Q: What chemical problem does this site pose?

A: The target, a DUF4019 domain-containing protein from Gammaproteobacteria, mixes greasy side chains with small polar ones and exposed backbone across strands, loops and helices. A binder has to cover the hydrophobic parts without leaving polar groups buried and unpaired. Every structure and binding outcome here is computed from a model, not measured.

Q: The target sequence is: MQKLFAIVAAAALFGGCDFQSVDIDQPVAVADKFYGALKNGDGKTALAQFSPAFKAKETEWPRLLENMQRTYGPVTSVTLQNSSLASNGEDPCYLLTYAVQRRSLASTETLFLCARANVPPWLISGHSLTRADNHQSIAGGMLPSEIGVHVP

The starting design, a 72-residue minibinder, is: MLAELIAEFLFFVRQFFGLSDEEVEDLLEEFLKKVEEKGSEGNEEGILEIFDEFYLKLSKKFRENFEKEMKQ

In silico complex, binder last:
Amino acid sequence: MQKLFAIVAAAALFGGCDFQSVDIDQPVAVADKFYGALKNGDGKTALAQFSPAFKAKETEWPRLLENMQRTYGPVTSVTLQNSSLASNGEDPCYLLTYAVQRRSLASTETLFLCARANVPPWLISGHSLTRADNHQSIAGGMLPSEIGVHVP
Amino acid sequence: MLAELIAEFLFFVRQFFGLSDEEVEDLLEEFLKKVEEKGSEGNEEGILEIFDEFYLKLSKKFRENFEKEMKQ
């Protein structure tokens, strides 16, 4: 098995070549609504952007988001850093990476958004946050096997 | 193809958890060892189960560390 060769080649294909995604307007609009809601303290609108499957699995995510706002303050700025089209076998998904500033925390956050049969609504199926200062992260969402991280 | 499945998994977890190059290399080494131990080289379903297992372990460890610091 050519372990290292396969990893280098695959990383180049996904990470290096997909800096420009086709038609990301809809998933980006969902992310804008999500972060806009967080900026305004509108937890209900923010949570509405998550898929039903996400909400069923991550029942404590609403409390986590509230606790983050309490601890670090509200979101004050958000910048899209990277976007990638991800294969899930049936539904298109995008992995969007944002630089996010809260009053007292800078972080990198990733949203994994999917649409059934490429038809709206696009919904958040995964969410992660990595602190810029100490590299600690938190992540929630569907399992890789459930979100189609595989080759059919 | 085993190589493509591994690449997709590593790309996802690298981006999603913000892993360093060293962390990705360590994760790959552990993953390939687990695949060999289970005899899963040609078994896509078995490989996906290993993916889920690693994802859950990473998520739990990182969440616990993050929440502990946040509860101060």
């Amino acid at each position: 098995m050519q372990k290292l060769f396969a990893i280098v080649a695959a990383a180049a294909l996904f990470g290096g070549c997909d800096f420009q995604s086709v038609d990301i307007d809809q998933p980006v609009a969902v992310a804008d609504k999500f972060y806009g809601a967080l900026k305004n303290g509108d937890g209900k609108t923010a949570l509405a952007q998550f898929s039903p499957a996400f909400k069923a699995k991550e029942t404590e995510w609403p409390r986590l988001l509230e606790n983050m706002q309490r601890t670090y303050g509200p979101v004050t700025s958000v910048t899209l850093q990277n976007s990638s089209l991800a294969s899930n076998g049936e539904d298109p998904c995008y992995l969007l990476t944002y630089a996010v500033q809260r009053r007292s925390l800078a972080s990198t956050e990733t949203l994994f958004l999917c649409a059934r049969a490429n038809v709206p609504p696009w919904l958040i199926s995964g969410h992660s946050l990595t602190r810029a200062d100490n590299h600690q992260s938190i992540a929630g969402g569907m399992l890789p096997s459930e979100i189609g991280v595989h080759v059919p | 193809m085993l190589a493509e499945l591994i690449a997709e998994f590593l790309f996802f977890v690298r981006q999603f958890f913000g892993l360093s190059d060293e962390e990705v290399e360590d994760l790959l080494e552990e993953f390939l060892k687990k695949v060999e131990e289970k005899g899963s080289e040609g078994n896509e379903e078995g490989i996906l189960e290993i993916f889920d297992e690693f994802y859950l372990k990473l998520s739990k460890k990182f969440r616990e560390n993050f929440e502990k610091e946040m509860k101060q």

The first candidate changes the binder with Phe12Leu, Gln15Trp, Phe17Thr and Phe62Thr. On the target, the old residues touch, respectively, Phe112, Ile147 and Val149; Leu95 and Thr110; Ala139; and Ser137. What happens?

A: Computed binding goes down, and the model cannot place the binder reliably. Removing three aromatic rings may cost packing, but no single change can be blamed.

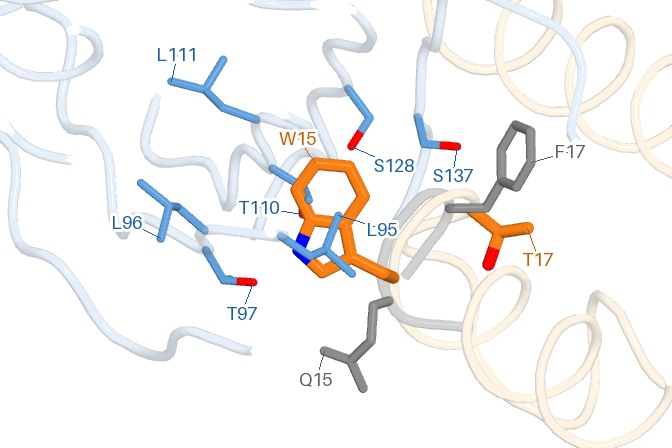
Gln15Trp and Phe17Thr overlaid on the starting pose near target Leu95, Thr110 and Ser137, with old side chains gray, new ones orange and target residues blue. In every panel, a dashed line is a polar contact in that particular model; only those that persist from model to model count as bonds in the text.

Q: What about Glu8Gly? This glutamate in the binder's first helix rests against target His150.

A: It comes out behind the starting design in the prediction. The docking is uncertain, so there are no dependable contacts to explain why.

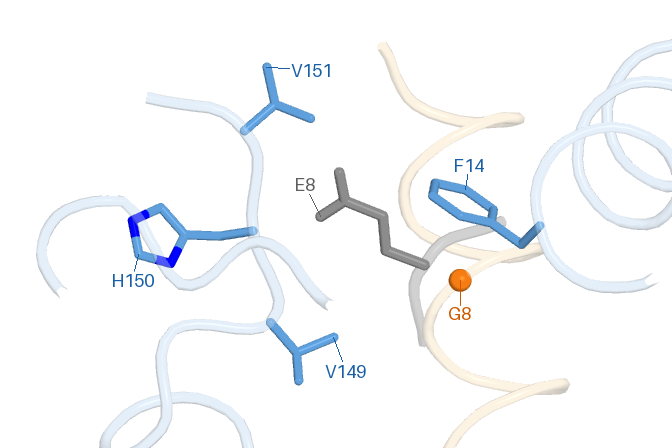
Glu8Gly overlaid on the starting pose beside target Val149, His150 and Val151.

Q: And Phe16Met? The ring, also in the first helix, covers target Thr110, Gly126, His127, Ser128 and Ala139, while its backbone hydrogen-bonds to Ser128.

A: The modelled interface improves greatly, and this candidate becomes the incumbent. Methionine keeps the backbone bond and the Ala139 contact, and binder Phe12 gains target Pro144. A flexible chain may settle against these strands more easily than a rigid ring.

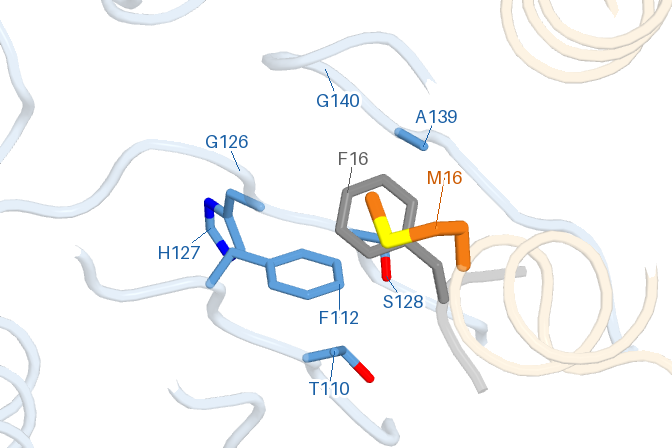
Phe16Met among target Thr110, His127, Ser128 and Ala139.

Q: Suppose Glu8Gly is made on this incumbent, where the glutamate both touches target His150 and hydrogen-bonds to its backbone.

A: Here it is expected to enhance affinity, and it is carried forward. Glycine only grazes target Val149 and Val151, but binder Phe12, Met16 and Leu48 gain contacts with target Leu143, Ser128 and Ser145, respectively. Losing the side chain may let the helix sit closer, though evidently only in a suitable background.

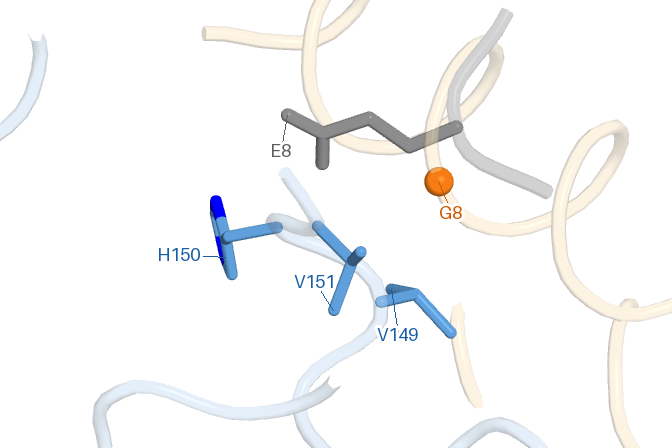
Glu8Gly next to target Val149, His150 and Val151.

Q: How does Phe9Gln fare? That ring in the first helix lies against target Pro144.

A: Computed binding falls sharply, and no trustworthy pose emerges. Aromatic rings pair well with proline, and with these neighbours an amide may be unable to replace that packing.

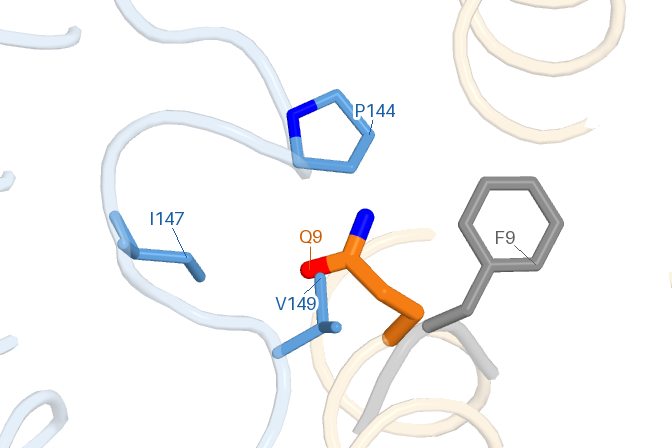
Phe9Gln overlaid on the incumbent's pose near target Pro144, Ile147 and Val149.

Q: Next is Phe11Lys, where the binder's ring touches target Leu95 and Val151.

A: The modelled interface deteriorates badly. Lysine finds no lasting partner, and the contacts from binder Met16 to target Ser128 and binder Leu48 to target Ser145 vanish. A charged chain probably makes a poor cover for this hydrophobic patch.

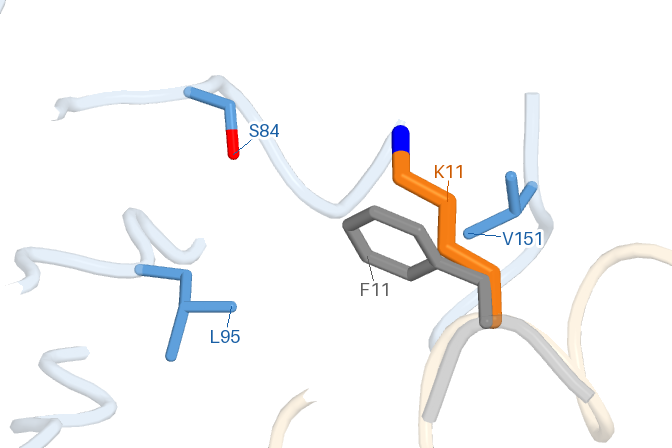
Phe11Lys near target Ser84, Leu95 and Val151.

Q: What of Gly8Ile, Met16Val, Tyr55Ile and Met70Trp together? Gly8 skims target Val149 and Val151, and Met16 touches target Phe112, Ser128 and Ala139. Tyr55, in the third helix, covers target Leu143 and Pro144, while Met70, in the binder's tail, meets target Asn67, Met68, Thr71 and Tyr72.

A: This candidate comes out far behind in the prediction, with no reliable placement. Reshaping several contact points at once may spoil the fit, but their effects cannot be separated.

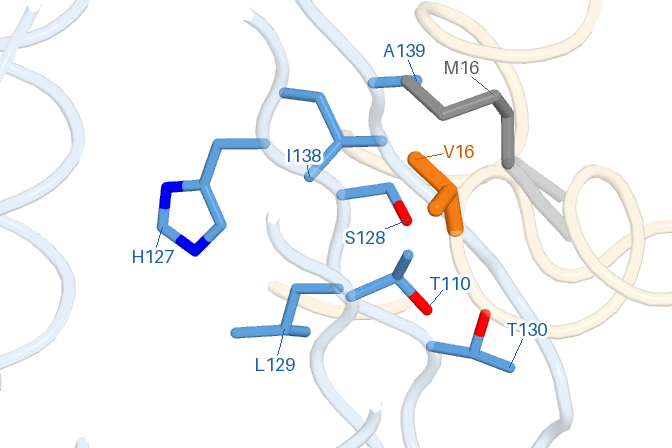
Met16Val overlaid on the incumbent's pose near target Thr110, Ser128 and Ala139.

Q: And Phe62Trp, at a third-helix position that only brushes target Ser137?

A: It is expected to reduce affinity severely, and the pose becomes uncertain. So slight a contact does not explain the loss; perhaps the larger ring crowds the target or the binder's own helices.

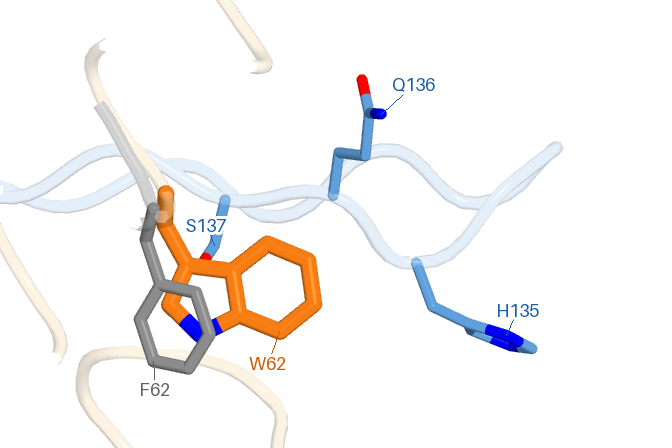
Phe62Trp beside target His135, Gln136 and Ser137.

Q: Consider Glu4Thr, Gln15Val, Met16Val and Asn65Ser. Glu4 and Asn65 lightly touch target Val149 and Gln136, respectively. Gln15 lies on target Leu95, and Met16 on target Phe112, Ser128 and Ala139.

A: Computed binding goes down a long way. Thr4 has no stable contact, Val15 keeps target Leu95, and Ser65 gains a hydrogen bond to target Gln136. Val16 holds only target Ser128, while binder Phe11 and Phe12 lose target Leu95 and Leu143, respectively. Valine may be too short at position 16, though nothing isolates it.

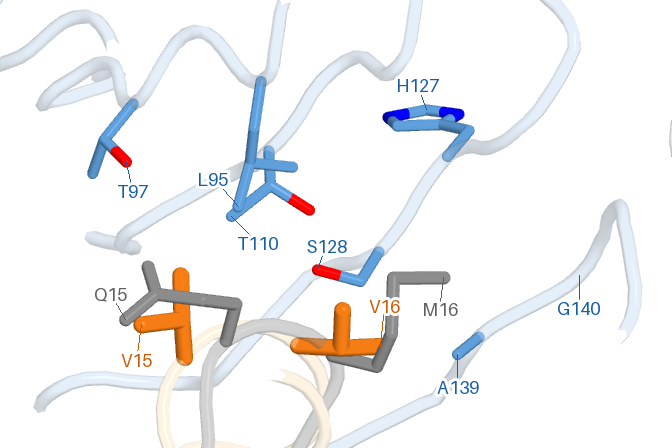
Met16Val and Gln15Val near target Leu95, Thr110, Ser128 and Ala139.

Q: Now take Phe9Gln, Phe12Tyr, Phe51Leu and Glu69Asp. Phe9 touches target Pro144, and Phe12 sits among target Phe112, Met142, Leu143, Pro144 and Ile147. In the third helix, Phe51 meets target Val149 and Glu69 meets target Gln136.

A: The modelled interface improves, and all four changes pass into the new incumbent. Gln9 keeps target Pro144 and hydrogen-bonds to the backbone of target Ile147. Tyr12 retains most of the ring's packing, adds target Leu95 and bonds to the backbone of target Met142. Leu51 lies on target Pro144, and Asp69 stays by target Gln136. Binder Gln15 also gains bonds to target Thr97 and Thr110, and binder Val13 reaches target Pro144.

Pairing with the loop's backbone plausibly helps, but credit belongs to the set. Phe9Gln alone is predicted to be harmful, so its value seems to depend on its companions.

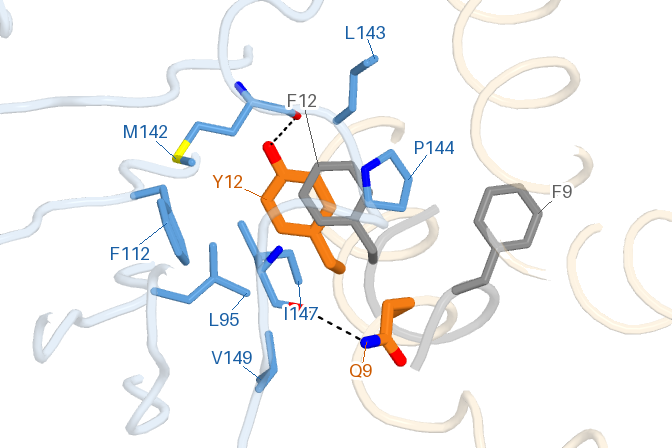
Phe12Tyr and Phe9Gln near target Phe112, Met142, Pro144 and Ile147.

Q: What does Asp52Asn do? This third-helix aspartate touches target Leu143 and Ser145, hydrogen-bonding to both the side chain and backbone of the serine.

A: The candidate falls behind in the prediction. Asparagine keeps both bonds but packs less against the serine, and binder Gln15 loses its bond to target Thr97. A charged carboxylate may be the stronger acceptor here.

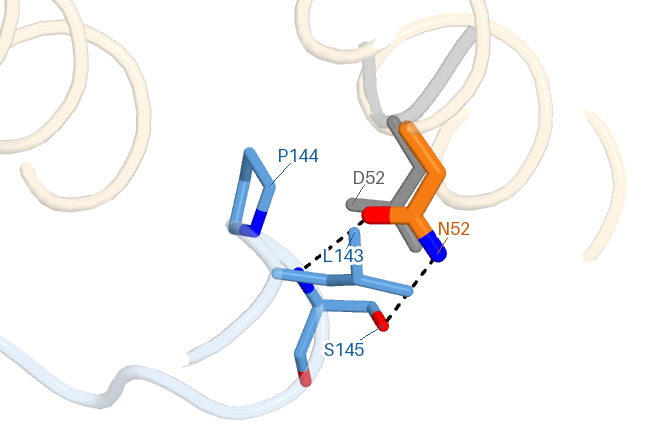
Asp52Asn beside target Leu143, Pro144 and Ser145.

Q: And Gln15Ser? The glutamine lies on target Leu95, bonds to target Thr97 and makes a backbone hydrogen bond to target Thr110.

A: Computed binding goes down. Only the backbone bond survives, presumably because serine is too short to reach the other two partners.

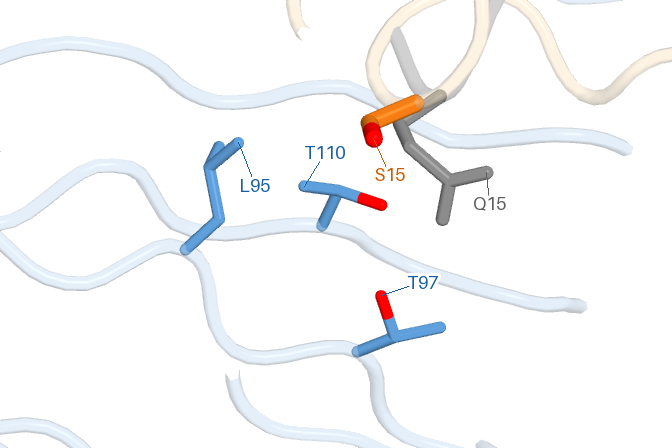
Gln15Ser near target Leu95, Thr97 and Thr110.

Q: How about Phe62Lys, replacing the ring that grazes target Ser137?

A: Predicted binding is essentially unchanged, and the incumbent stays. Lysine makes the same marginal contact. The position seems to contribute little, accepting a flexible chain although not tryptophan's bulk.

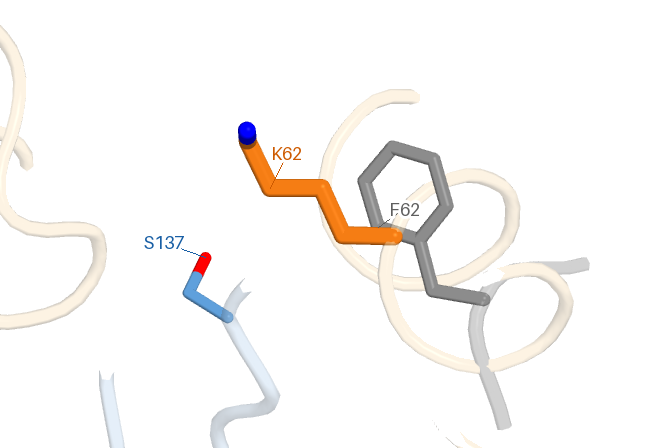
Phe62Lys next to target Ser137.

Q: What follows from Tyr55Phe, whose original ring covers target Leu143 and Pro144?

A: The modelled interface deteriorates. Phenylalanine keeps both contacts, and binder Phe62 and Arg63 gain target Ser137 and Trp61, respectively. However, binder Tyr12, Val13 and Gln15 lose their respective links to target Leu95, Pro144 and Thr97. The hydroxyl has no evident target partner, so it may help indirectly by positioning the helices.

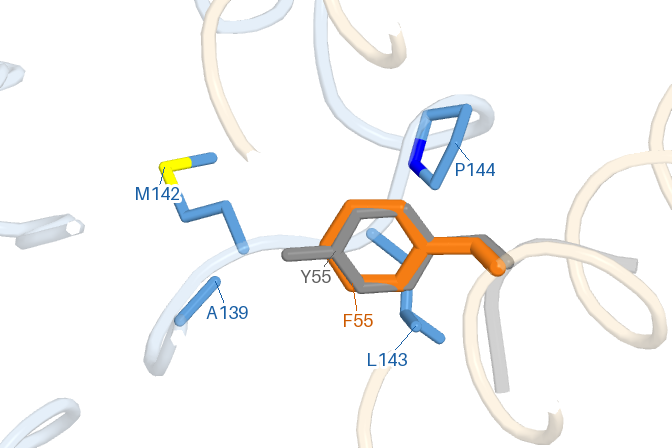
Tyr55Phe near target Met142, Leu143 and Pro144.

Q: And Tyr12His? The tyrosine touches target Leu95, Phe112, Met142, Pro144 and Ile147, and bonds to the backbone of Met142.

A: A large drop in affinity is expected. The binder shifts, leaving histidine against target Ala86 and Phe112 without that bond, and binder Phe11, Val13 and Gln15 lose contacts too. The smaller, more polar ring probably cannot fill this hydrophobic pocket.

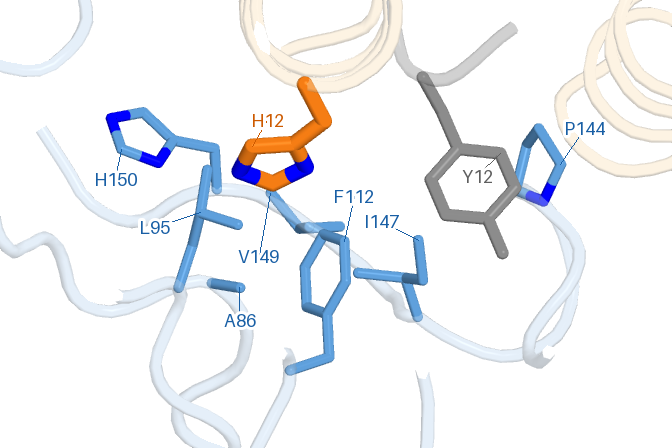
Tyr12His among target Ala86, Leu95, Phe112 and Pro144.

Q: What about Gln9Val? The glutamine rests on target Pro144 and bonds to the backbone of target Ile147.

A: It comes out behind in the prediction. Valine still touches the proline but cannot make the side-chain bond. Binder Phe11 gains target Ser84, yet binder Tyr12 and Val13 both slip off target Pro144. In this background, the amide seems to help hold the loop against the helix.

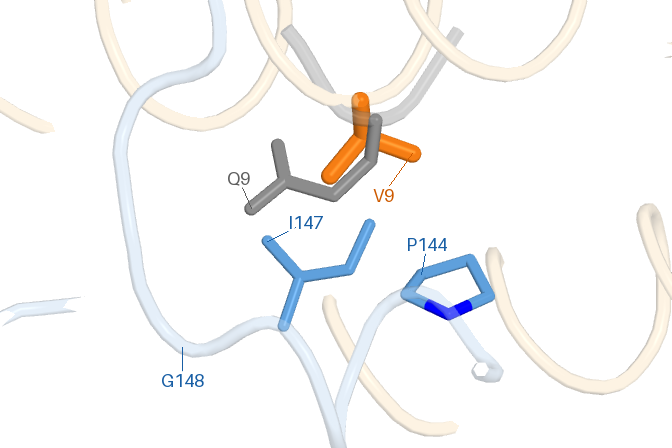
Gln9Val beside target Pro144, Ile147 and Gly148.

Q: Which design is best overall?

A: The one carrying Glu8Gly, Phe9Gln, Phe12Tyr, Phe16Met, Phe51Leu and Glu69Asp. It is far ahead of the start in predicted binding, with a confidently modelled interface.

Its sequence is: MLAELIAGQLFYVRQMFGLSDEEVEDLLEEFLKKVEEKGSEGNEEGILEILDEFYLKLSKKFRENFEKDMKQ

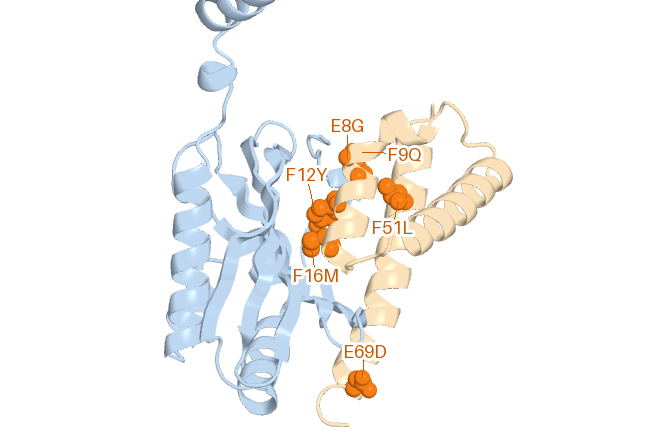
The final complex, with the target pale blue, the binder pale orange and side chains that differ from the start as orange spheres.

Q: What does this target want from a binder?

A: The predictions favor gripping the target's loop from Met142 to Ile147 with both packing and hydrogen bonds. That means a large aromatic at binder position 12, tyrosine at 55, a carboxylate at 52 and, alongside Tyr12 and its companion changes, glutamine at 9. Against the target's strands, they favor a hydrophobic ring at binder position 11, a long polar chain at 15 and flexible methionine at 16. Glycine at 8 helps once Met16 is present.

Binder Arg63 forms a salt bridge with target Glu58, and binder Phe66 and Met70 extend the packing toward target Met68, although none is tested alone. The predictions argue against lysine at binder position 11, histidine at 12, a short chain at 15 and tryptophan at 62, and against assuming that a change behaves alike in every background.